# Substitutions in a minibinder against a DM2 domain-containing protein

Our target is a DM2 domain-containing protein from Marchantiales.

Target sequence: MVLPAVKAAAAAAAKAAKKAAPKVPKAPGAVGSHGLTKAFTVSPALKKFVGTAEISRTETMKKLWAYIKDKNLQDPMAKREIVCDETLKQLFPEKERINFLEIPRLLSAHFPKKGQS

Starting binder: SEDRLERVMERVMEEAGDDLDKIVEIFAKSGFDEKYVRSVVEEAKEEDHSLEDIIEVLYLALMDES

In silico complex, binder last:
Amino acid sequence: MVLPAVKAAAAAAAKAAKKAAPKVPKAPGAVGSHGLTKAFTVSPALKKFVGTAEISRTETMKKLWAYIKDKNLQDPMAKREIVCDETLKQLFPEKERINFLEIPRLLSAHFPKKGQS
Amino acid sequence: SEDRLERVMERVMEEAGDDLDKIVEIFAKSGFDEKYVRSVVEEAKEEDHSLEDIIEVLYLALMDES
Repeated sequence: MVLPAVKAAAAAAAKAAKKAAPKVPKAPGAVGSHGLTKAFTVSPALKKFVGTAEISRTETMKKLWAYIKDKNLQDPMAKREIVCDETLKQLFPEKERINFLEIPRLLSAHFPKKGQS
Repeated sequence: SEDRLERVMERVMEEAGDDLDKIVEIFAKSGFDEKYVRSVVEEAKEEDHSLEDIIEVLYLALMDES
């Protein structure tokens, strides 16, 4: 496995012309210091939707939005509203329509709750 | 585009503790519509969203714009 390449790719995107500060390969748990980019083990329903057992909230948002646009689920008269199809109803079972402002709360049901250890 | 949006989000996550005005400012300086960004932030704050939730809502709103 090319662990250093994964970390170096993130650093290389920042710059390459600088003096290389001494760097040490970081442990695999250094992905994202905030909850938004840290990967978590997700619910079975979300796993089925995104195709992986572990994913971050931001990556989930990207996949969800891409799906919504691909299936034209936005209401053309109210673009902030999304009409749930059968696939989205598996993620959001009590919702026929959702506003994009609700999405963070709805997704939180599929991620581990804070404060549990 | 998406690359710039992701970089701006990374800066916001690292720099903007609880400062919503700074979040709006960072997005505005990156070329996003300040009035639109502020309206989304204010609506999300009215719904008592956490800072992280507000950033997620902005990501969605701005991906649709770009």

Every structure and binding change here comes from a model's prediction, not from measurement.

## D64->M

We begin in binder helix 4, where D64 touches target W65 and forms a salt bridge with target K69. In the prediction, D64->M favors complex formation. The binder shifts, and methionine reaches the target's W65, Q74, R80, I82 and F100. Covering this partly hydrophobic patch probably outweighs the lost salt bridge. This variant becomes our parent sequence, the one we edit and compare against.

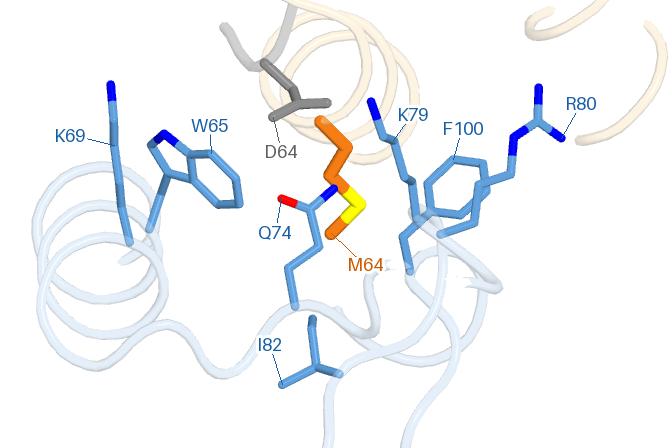
D64->M near target W65, K69 and F100, with the old side chain gray, the new one orange and target residues blue. Throughout, dashed lines are the polar contacts of just the one model drawn; some don't hold up in repeat predictions, and the text doesn't count them.

## M63->Y

Next door, binder M63 rests against target W65. Under M63->Y, the modelled interface becomes weaker. Tyrosine still meets W65, but the binder moves and its L60 loses target F100. Perhaps the rigid ring fits less easily than a flexible chain. We keep methionine.

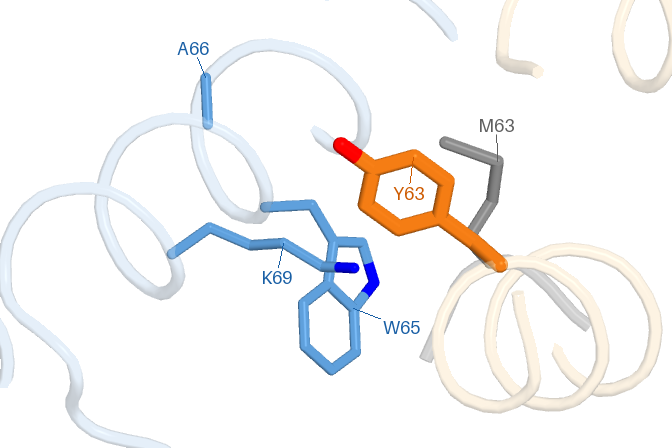
M63->Y near target W65, A66 and K69, with the old binder overlaid on the new pose.

## E14->M, Y59->F and L60->V

Binder E14 grazes target V31, while in helix 4, Y59 meets target M61 and L60 meets target F100 and I103. With all three substitutions, the target is predicted to be held about equally tightly. M14 finds no lasting partner, F59 touches target T58, M61 and K62, and V60 keeps leucine's partners. Preserving the hydrophobic character of helix 4 may be enough. The parent sequence stands.

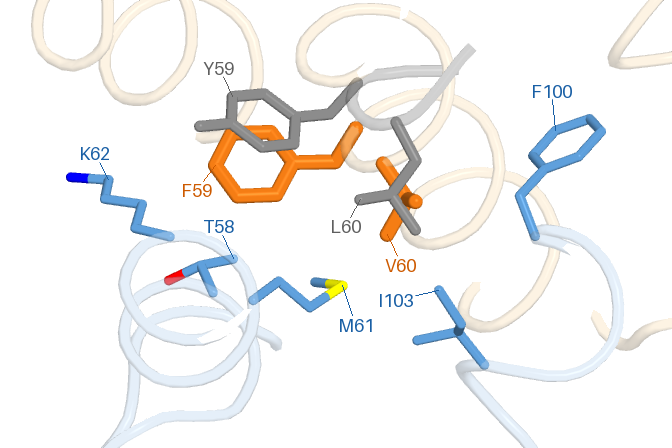
L60->V and Y59->F among target T58, M61, K62, F100 and I103.

## V12->I, E52->K and E65->L

Binder V12 has no stable target contact, E52 in helix 4 touches target L36, and E65 brushes target R80. Binding-wise, this variant is predicted to be impaired. K52 trades L36 for target S117, the other two make no lasting contact, and binder L60 loses target F100. Adding positive charge against a basic target may hurt, but we cannot separate the substitutions. None is kept.

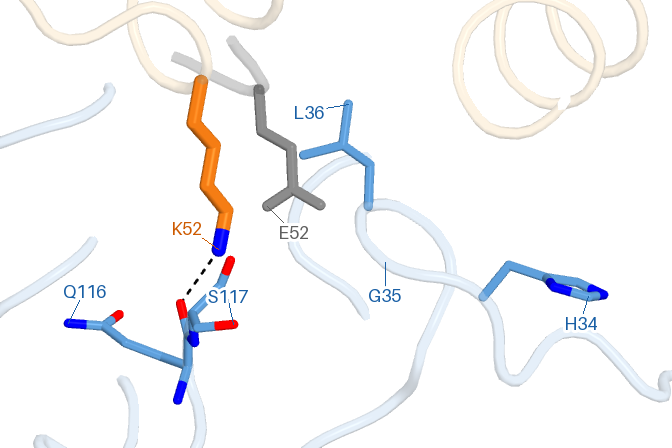
E52->K with target H34, L36 and S117.

## M13->H

In binder helix 1, M13 touches target L36 and makes a backbone hydrogen bond to target H34. Computed engagement of the target by the M13->H variant persists essentially unchanged. Histidine has no regular partner, but binder M9 picks up L36, which may compensate. We stay with the parent sequence.

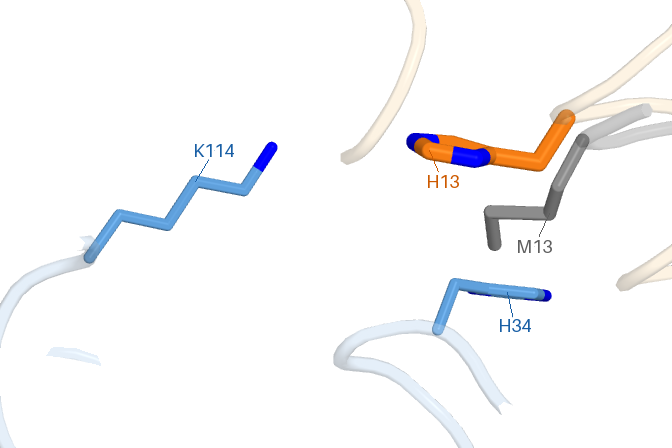
M13->H with target H34 and K114, the old binder superimposed on the new pose.

## E10->Q and E56->K

Binder E10 only skims target K62. E56, in helix 4, lies against target L36, M61 and P104 and pairs with target R57. Relative to the parent sequence, the two substitutions seem to strongly disfavor predicted complex formation. The model cannot place the binder reliably, so we have no contacts to read. Repulsion between the new lysine and R57 is plausible, though E10->Q may contribute. We discard both.

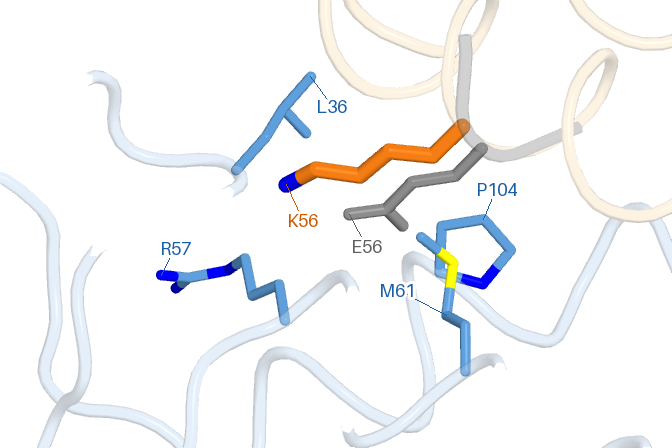
E56->K with target L36, R57, M61 and P104.

## E2->L and E65->A

Near the binder's N-terminus, E2 forms a salt bridge with target K69, while binder E65 brushes target R80. Under these substitutions, the modelled interface becomes neither stronger nor weaker. Neither new residue stays in touch with the target, suggesting that these peripheral charges contribute little. The parent sequence is unchanged.

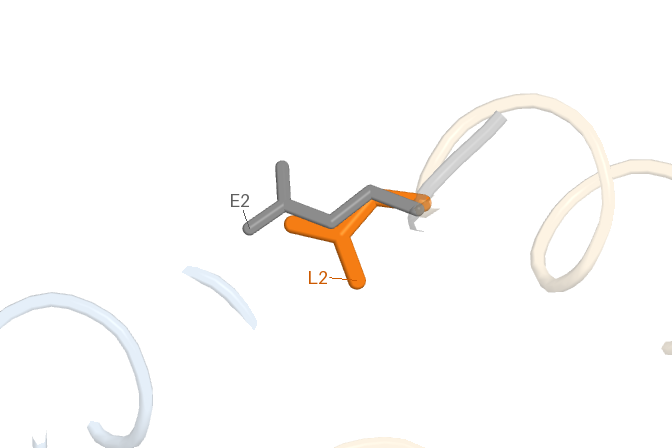
E2->L with the old binder overlaid on the new pose and no target residue near enough to draw.

## E2->F

We return to binder E2 and its salt bridge with target K69. Should E2->F be adopted, we expect the target to be held about as tightly. The ring settles against target K62, and as the binder shifts, contacts gained elsewhere may offset those lost. We keep the parent sequence.

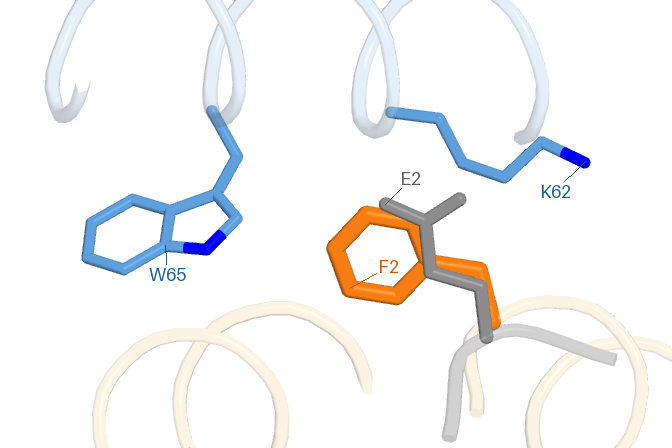
E2->F near target K62 and W65, with the old binder overlaid on the new pose.

## E56->W

Binder E56, remember, pairs with target R57 amid target L36, M61 and P104. The E56->W variant's predicted binding is about unchanged. Tryptophan touches all of these and target T58, but binder E52 and I55 lose L36. The salt bridge appears replaceable by packing, though this much bulk may displace neighbors. Tryptophan is not carried forward.

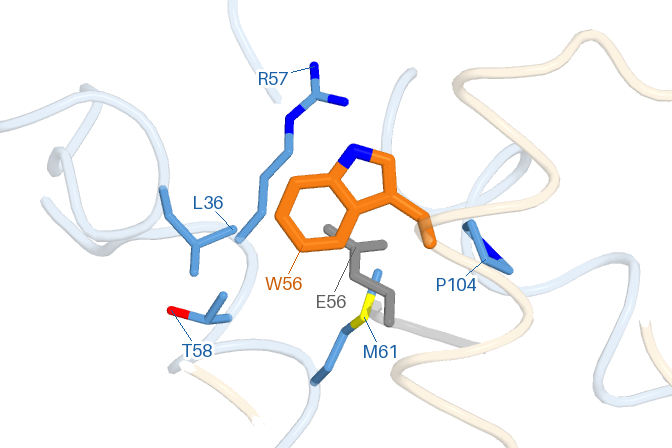
E56->W among target L36, R57, T58, M61 and P104.

## E2->F, D53->L and E56->M

Now three binder acids change: E2, paired with target K69; D53, against target P104 in helix 4; and E56, paired with target R57. Modelled engagement of the target intensifies. F2 makes only glancing contact, L53 covers target P104 and R105, and M56 spans target L36, R57, T58, M61 and P104. Since E2->F alone was neutral, nonpolar packing from helix 4 is the likelier explanation, although neither substitution there is isolated. This is our new parent sequence.

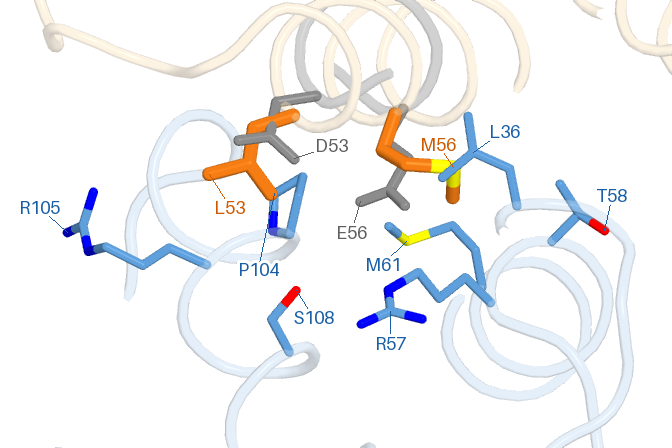
E56->M and D53->L with target L36, R57, M61, P104 and R105.

## M13->H, E43->R and E47->K

Binder M13 now touches target H34 and L36. In helix 3, E43 and E47 both meet target L101, and E43 pairs with target R80. Together, these substitutions seem to favor complex formation in the model. H13 hydrogen-bonds to the backbone of target S33 and touches H34 and T37. R43 and K47 retain L101, and K47 adds a backbone hydrogen bond to target R105. New hydrogen bonds may outweigh the lost salt bridge, but no single substitution can take the credit. All three go forward.

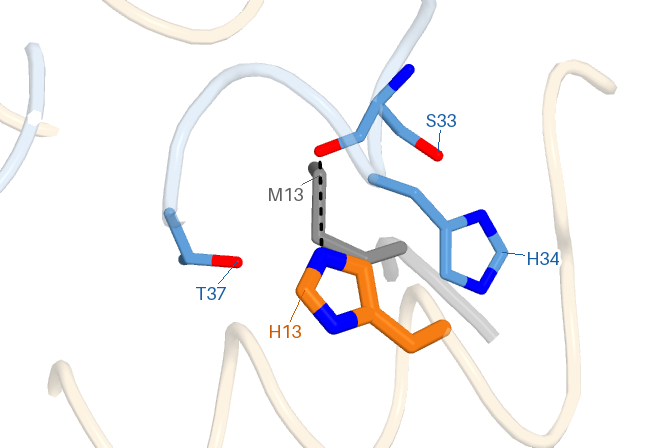
M13->H near target S33, H34 and T37, with the old binder overlaid on the new pose.

## L53->F and I55->L

In binder helix 4, L53 covers target P104 and R105, and I55 meets target S33 and L36. Under this pair, the predicted interface becomes much weaker. F53 keeps its partners, but L55 loses S33, and binder M9 and H13 lose contacts with the same target loop. The altered shapes may unseat helix 1. We keep neither.

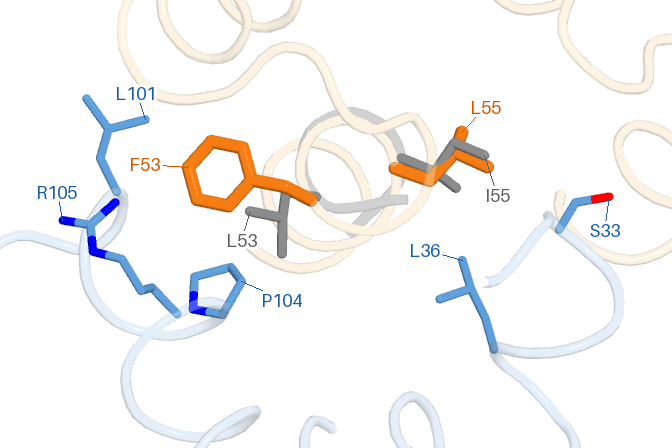
L53->F and I55->L near target S33, L36, P104 and R105, with the old binder overlaid on the new pose.

## E14->D and H49->Y

Binder E14 has no lasting target partner. H49, in the loop before helix 4, hydrogen-bonds to target R105 and the backbone of target L101. With both substitutions, the target is expected to be held more tightly. Tyrosine keeps the bond to L101 and lies against L101 and R105, while D14 remains unengaged. The larger ring is the probable contributor, though it is not tested alone. Both join the parent sequence.

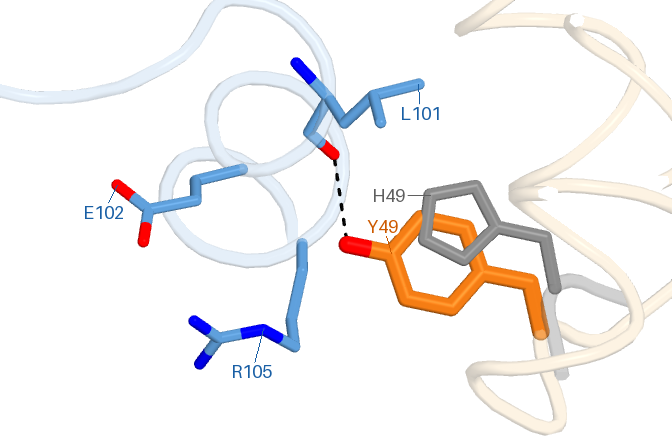
H49->Y beside target L101, E102 and R105.

## M9->A

Back in helix 1, binder M9 leans on target T37. Binding-wise, the M9->A variant is predicted to be improved. Alanine only grazes target L36, but the binder shifts: its E6 reaches target T37, its D3 pairs with target K62 and its F2 meets target W65, while its H13 releases target S33. Removing bulk probably lets helix 1 settle better. We carry alanine forward.

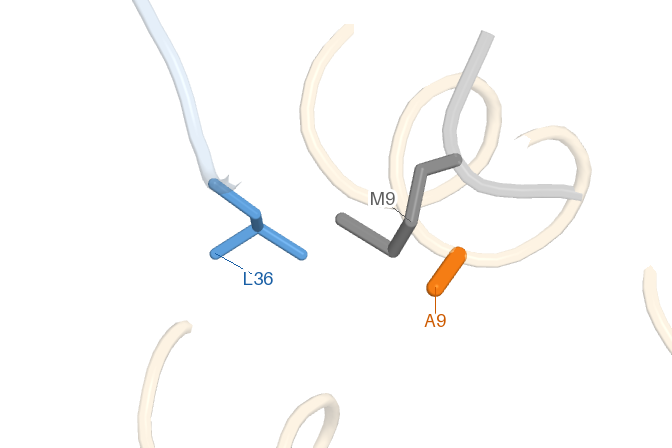
M9->A near target L36, with the old binder overlaid on the new pose.

## E10->D, L53->E and M56->L

Binder E10 now lies along target G35, L36 and T37, hydrogen-bonding to the last two. Binder L53 covers target P104 and R105, and M56 spans the patch around target M61. With these substitutions, computed engagement wanes sharply. D10 keeps only its bond to the L36 backbone, E53 swaps packing for a salt bridge with R105, and L56 loses target T58. Shorter reach and lost nonpolar contact could both matter. The parent sequence stays.

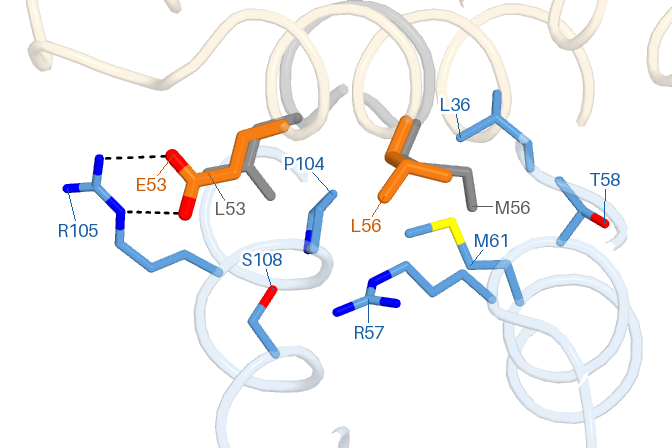
M56->L and L53->E with target L36, R57, T58, P104 and R105.

## L60->H

Binder L60 sits against target M61, F100 and I103. Relative to the parent sequence, L60->H is predicted to strongly disfavor complex formation. Histidine has the same neighbors, so the contacts alone do not explain this. Burying a polar ring is probably costly here, whereas nonpolar valine was tolerated in an earlier variant. We keep leucine.

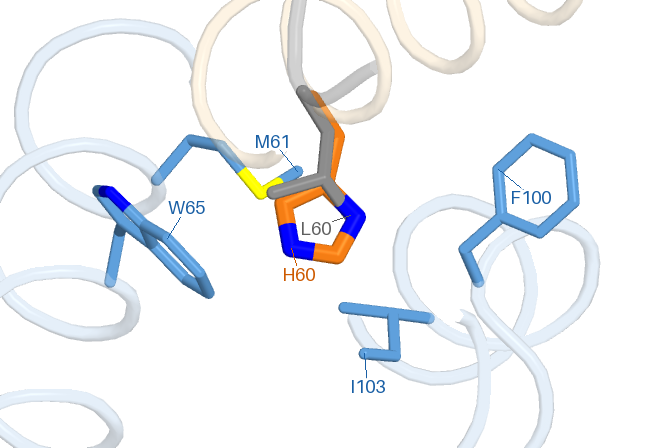
L60->H among target M61, W65, F100 and I103.

## E6->Y and E65->A

In helix 1, binder E6 touches target T37, hydrogen-bonds to target T58 and pairs with target K62, despite the nearby target E59. Binder E65 has no stable partner. Under these substitutions, the modelled interface becomes far weaker. Tyrosine touches T37 and T58 but makes neither polar interaction, and binder D3 also loses K62. Because E65->A appeared in a neutral variant, losing E6 is the likelier cause. Both substitutions are dropped.

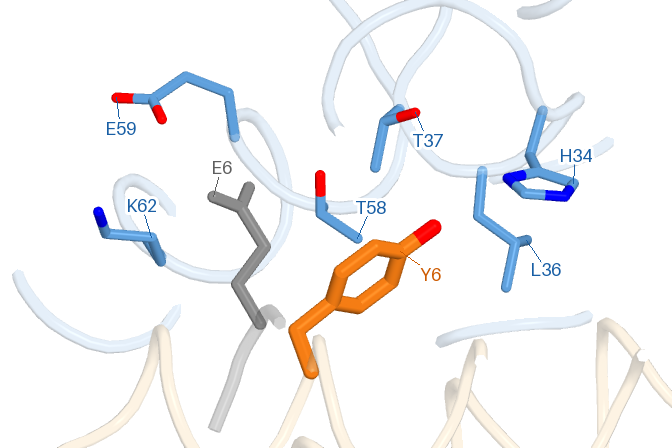
E6->Y near target T37, T58, E59 and K62.

## A9->P

Binder A9 lightly touches target L36. Should A9->P be adopted, the target is predicted to be held much more weakly. Proline meets target T58, but binder E6 loses its hydrogen bond there and binder D3 loses target K62. Lacking a backbone NH, proline probably distorts helix 1. Alanine stays.

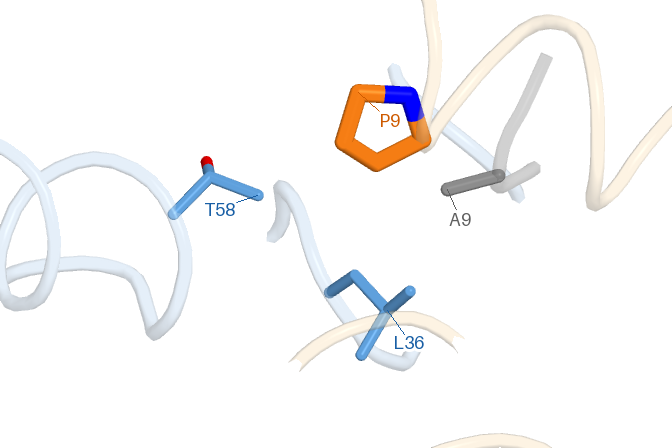
A9->P with target L36 and T58.

## R43->Y

In helix 3, binder R43 lies against target F100 and L101, near the like charge of target R80. The R43->Y variant's computed binding is greatly impaired. Tyrosine keeps only L101, and over in helix 1, binder D3 and E6 lose contacts with target K62. The ring may fit less well than a flexible chain, though that distant effect is unexplained. We keep arginine.

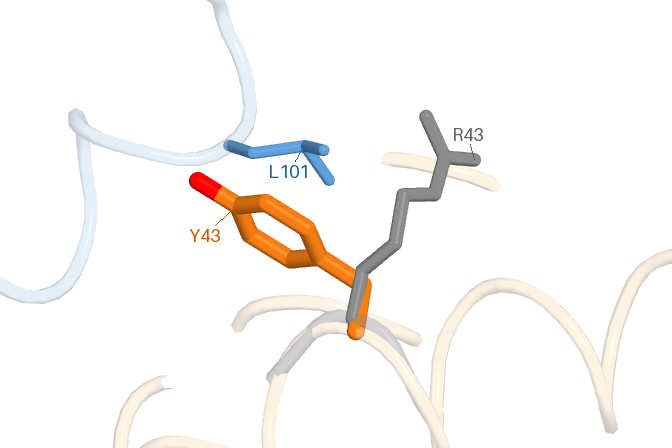
R43->Y beside target L101, with the old binder overlaid on the new pose.

## What this target wants from a binder

The best design is the parent sequence established by M9->A. Its modelled interface is confident, and its predicted binding is far better than the starting binder's.

Final binder: SFDRLERVAERVHDEAGDDLDKIVEIFAKSGFDEKYVRSVVERAKEKDYSLELIIMVLYLALMMES

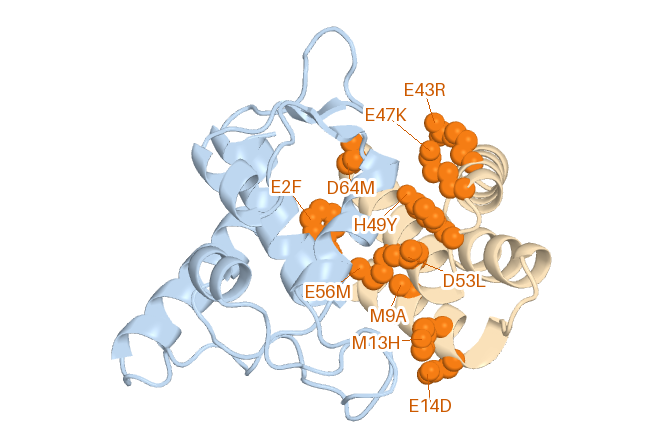
The final complex, with the target pale blue, the binder pale orange and side chains that differ from the start as orange spheres.

The predictions favor a largely nonpolar face on binder helix 4. Binder L60 meets target M61, F100 and I103, while flexible methionines at 56, 63 and 64 cover the surface from target L36 to W65 and F100. Binder L53 and Y49 extend that face over target P104, R105 and L101, with R43 and K47 also lying along L101.

On binder helix 1, they favor a small, helix-friendly alanine at 9 and well-placed acids: D3 and E6 toward target K62, and E10 hydrogen-bonding to the target's L36–T37 loop. Binder positions 2 and 65 appear more forgiving.

They argue against histidine at binder position 60, proline at 9, and tyrosine at 43 or 63. With less certainty, since these substitutions come in combinations, they also discourage lysine at 52 or 56, replacing E6, shortening E10, and reshaping L53 and I55. Even against this basic target, hydrophobic fit can be worth more in the model than a salt bridge.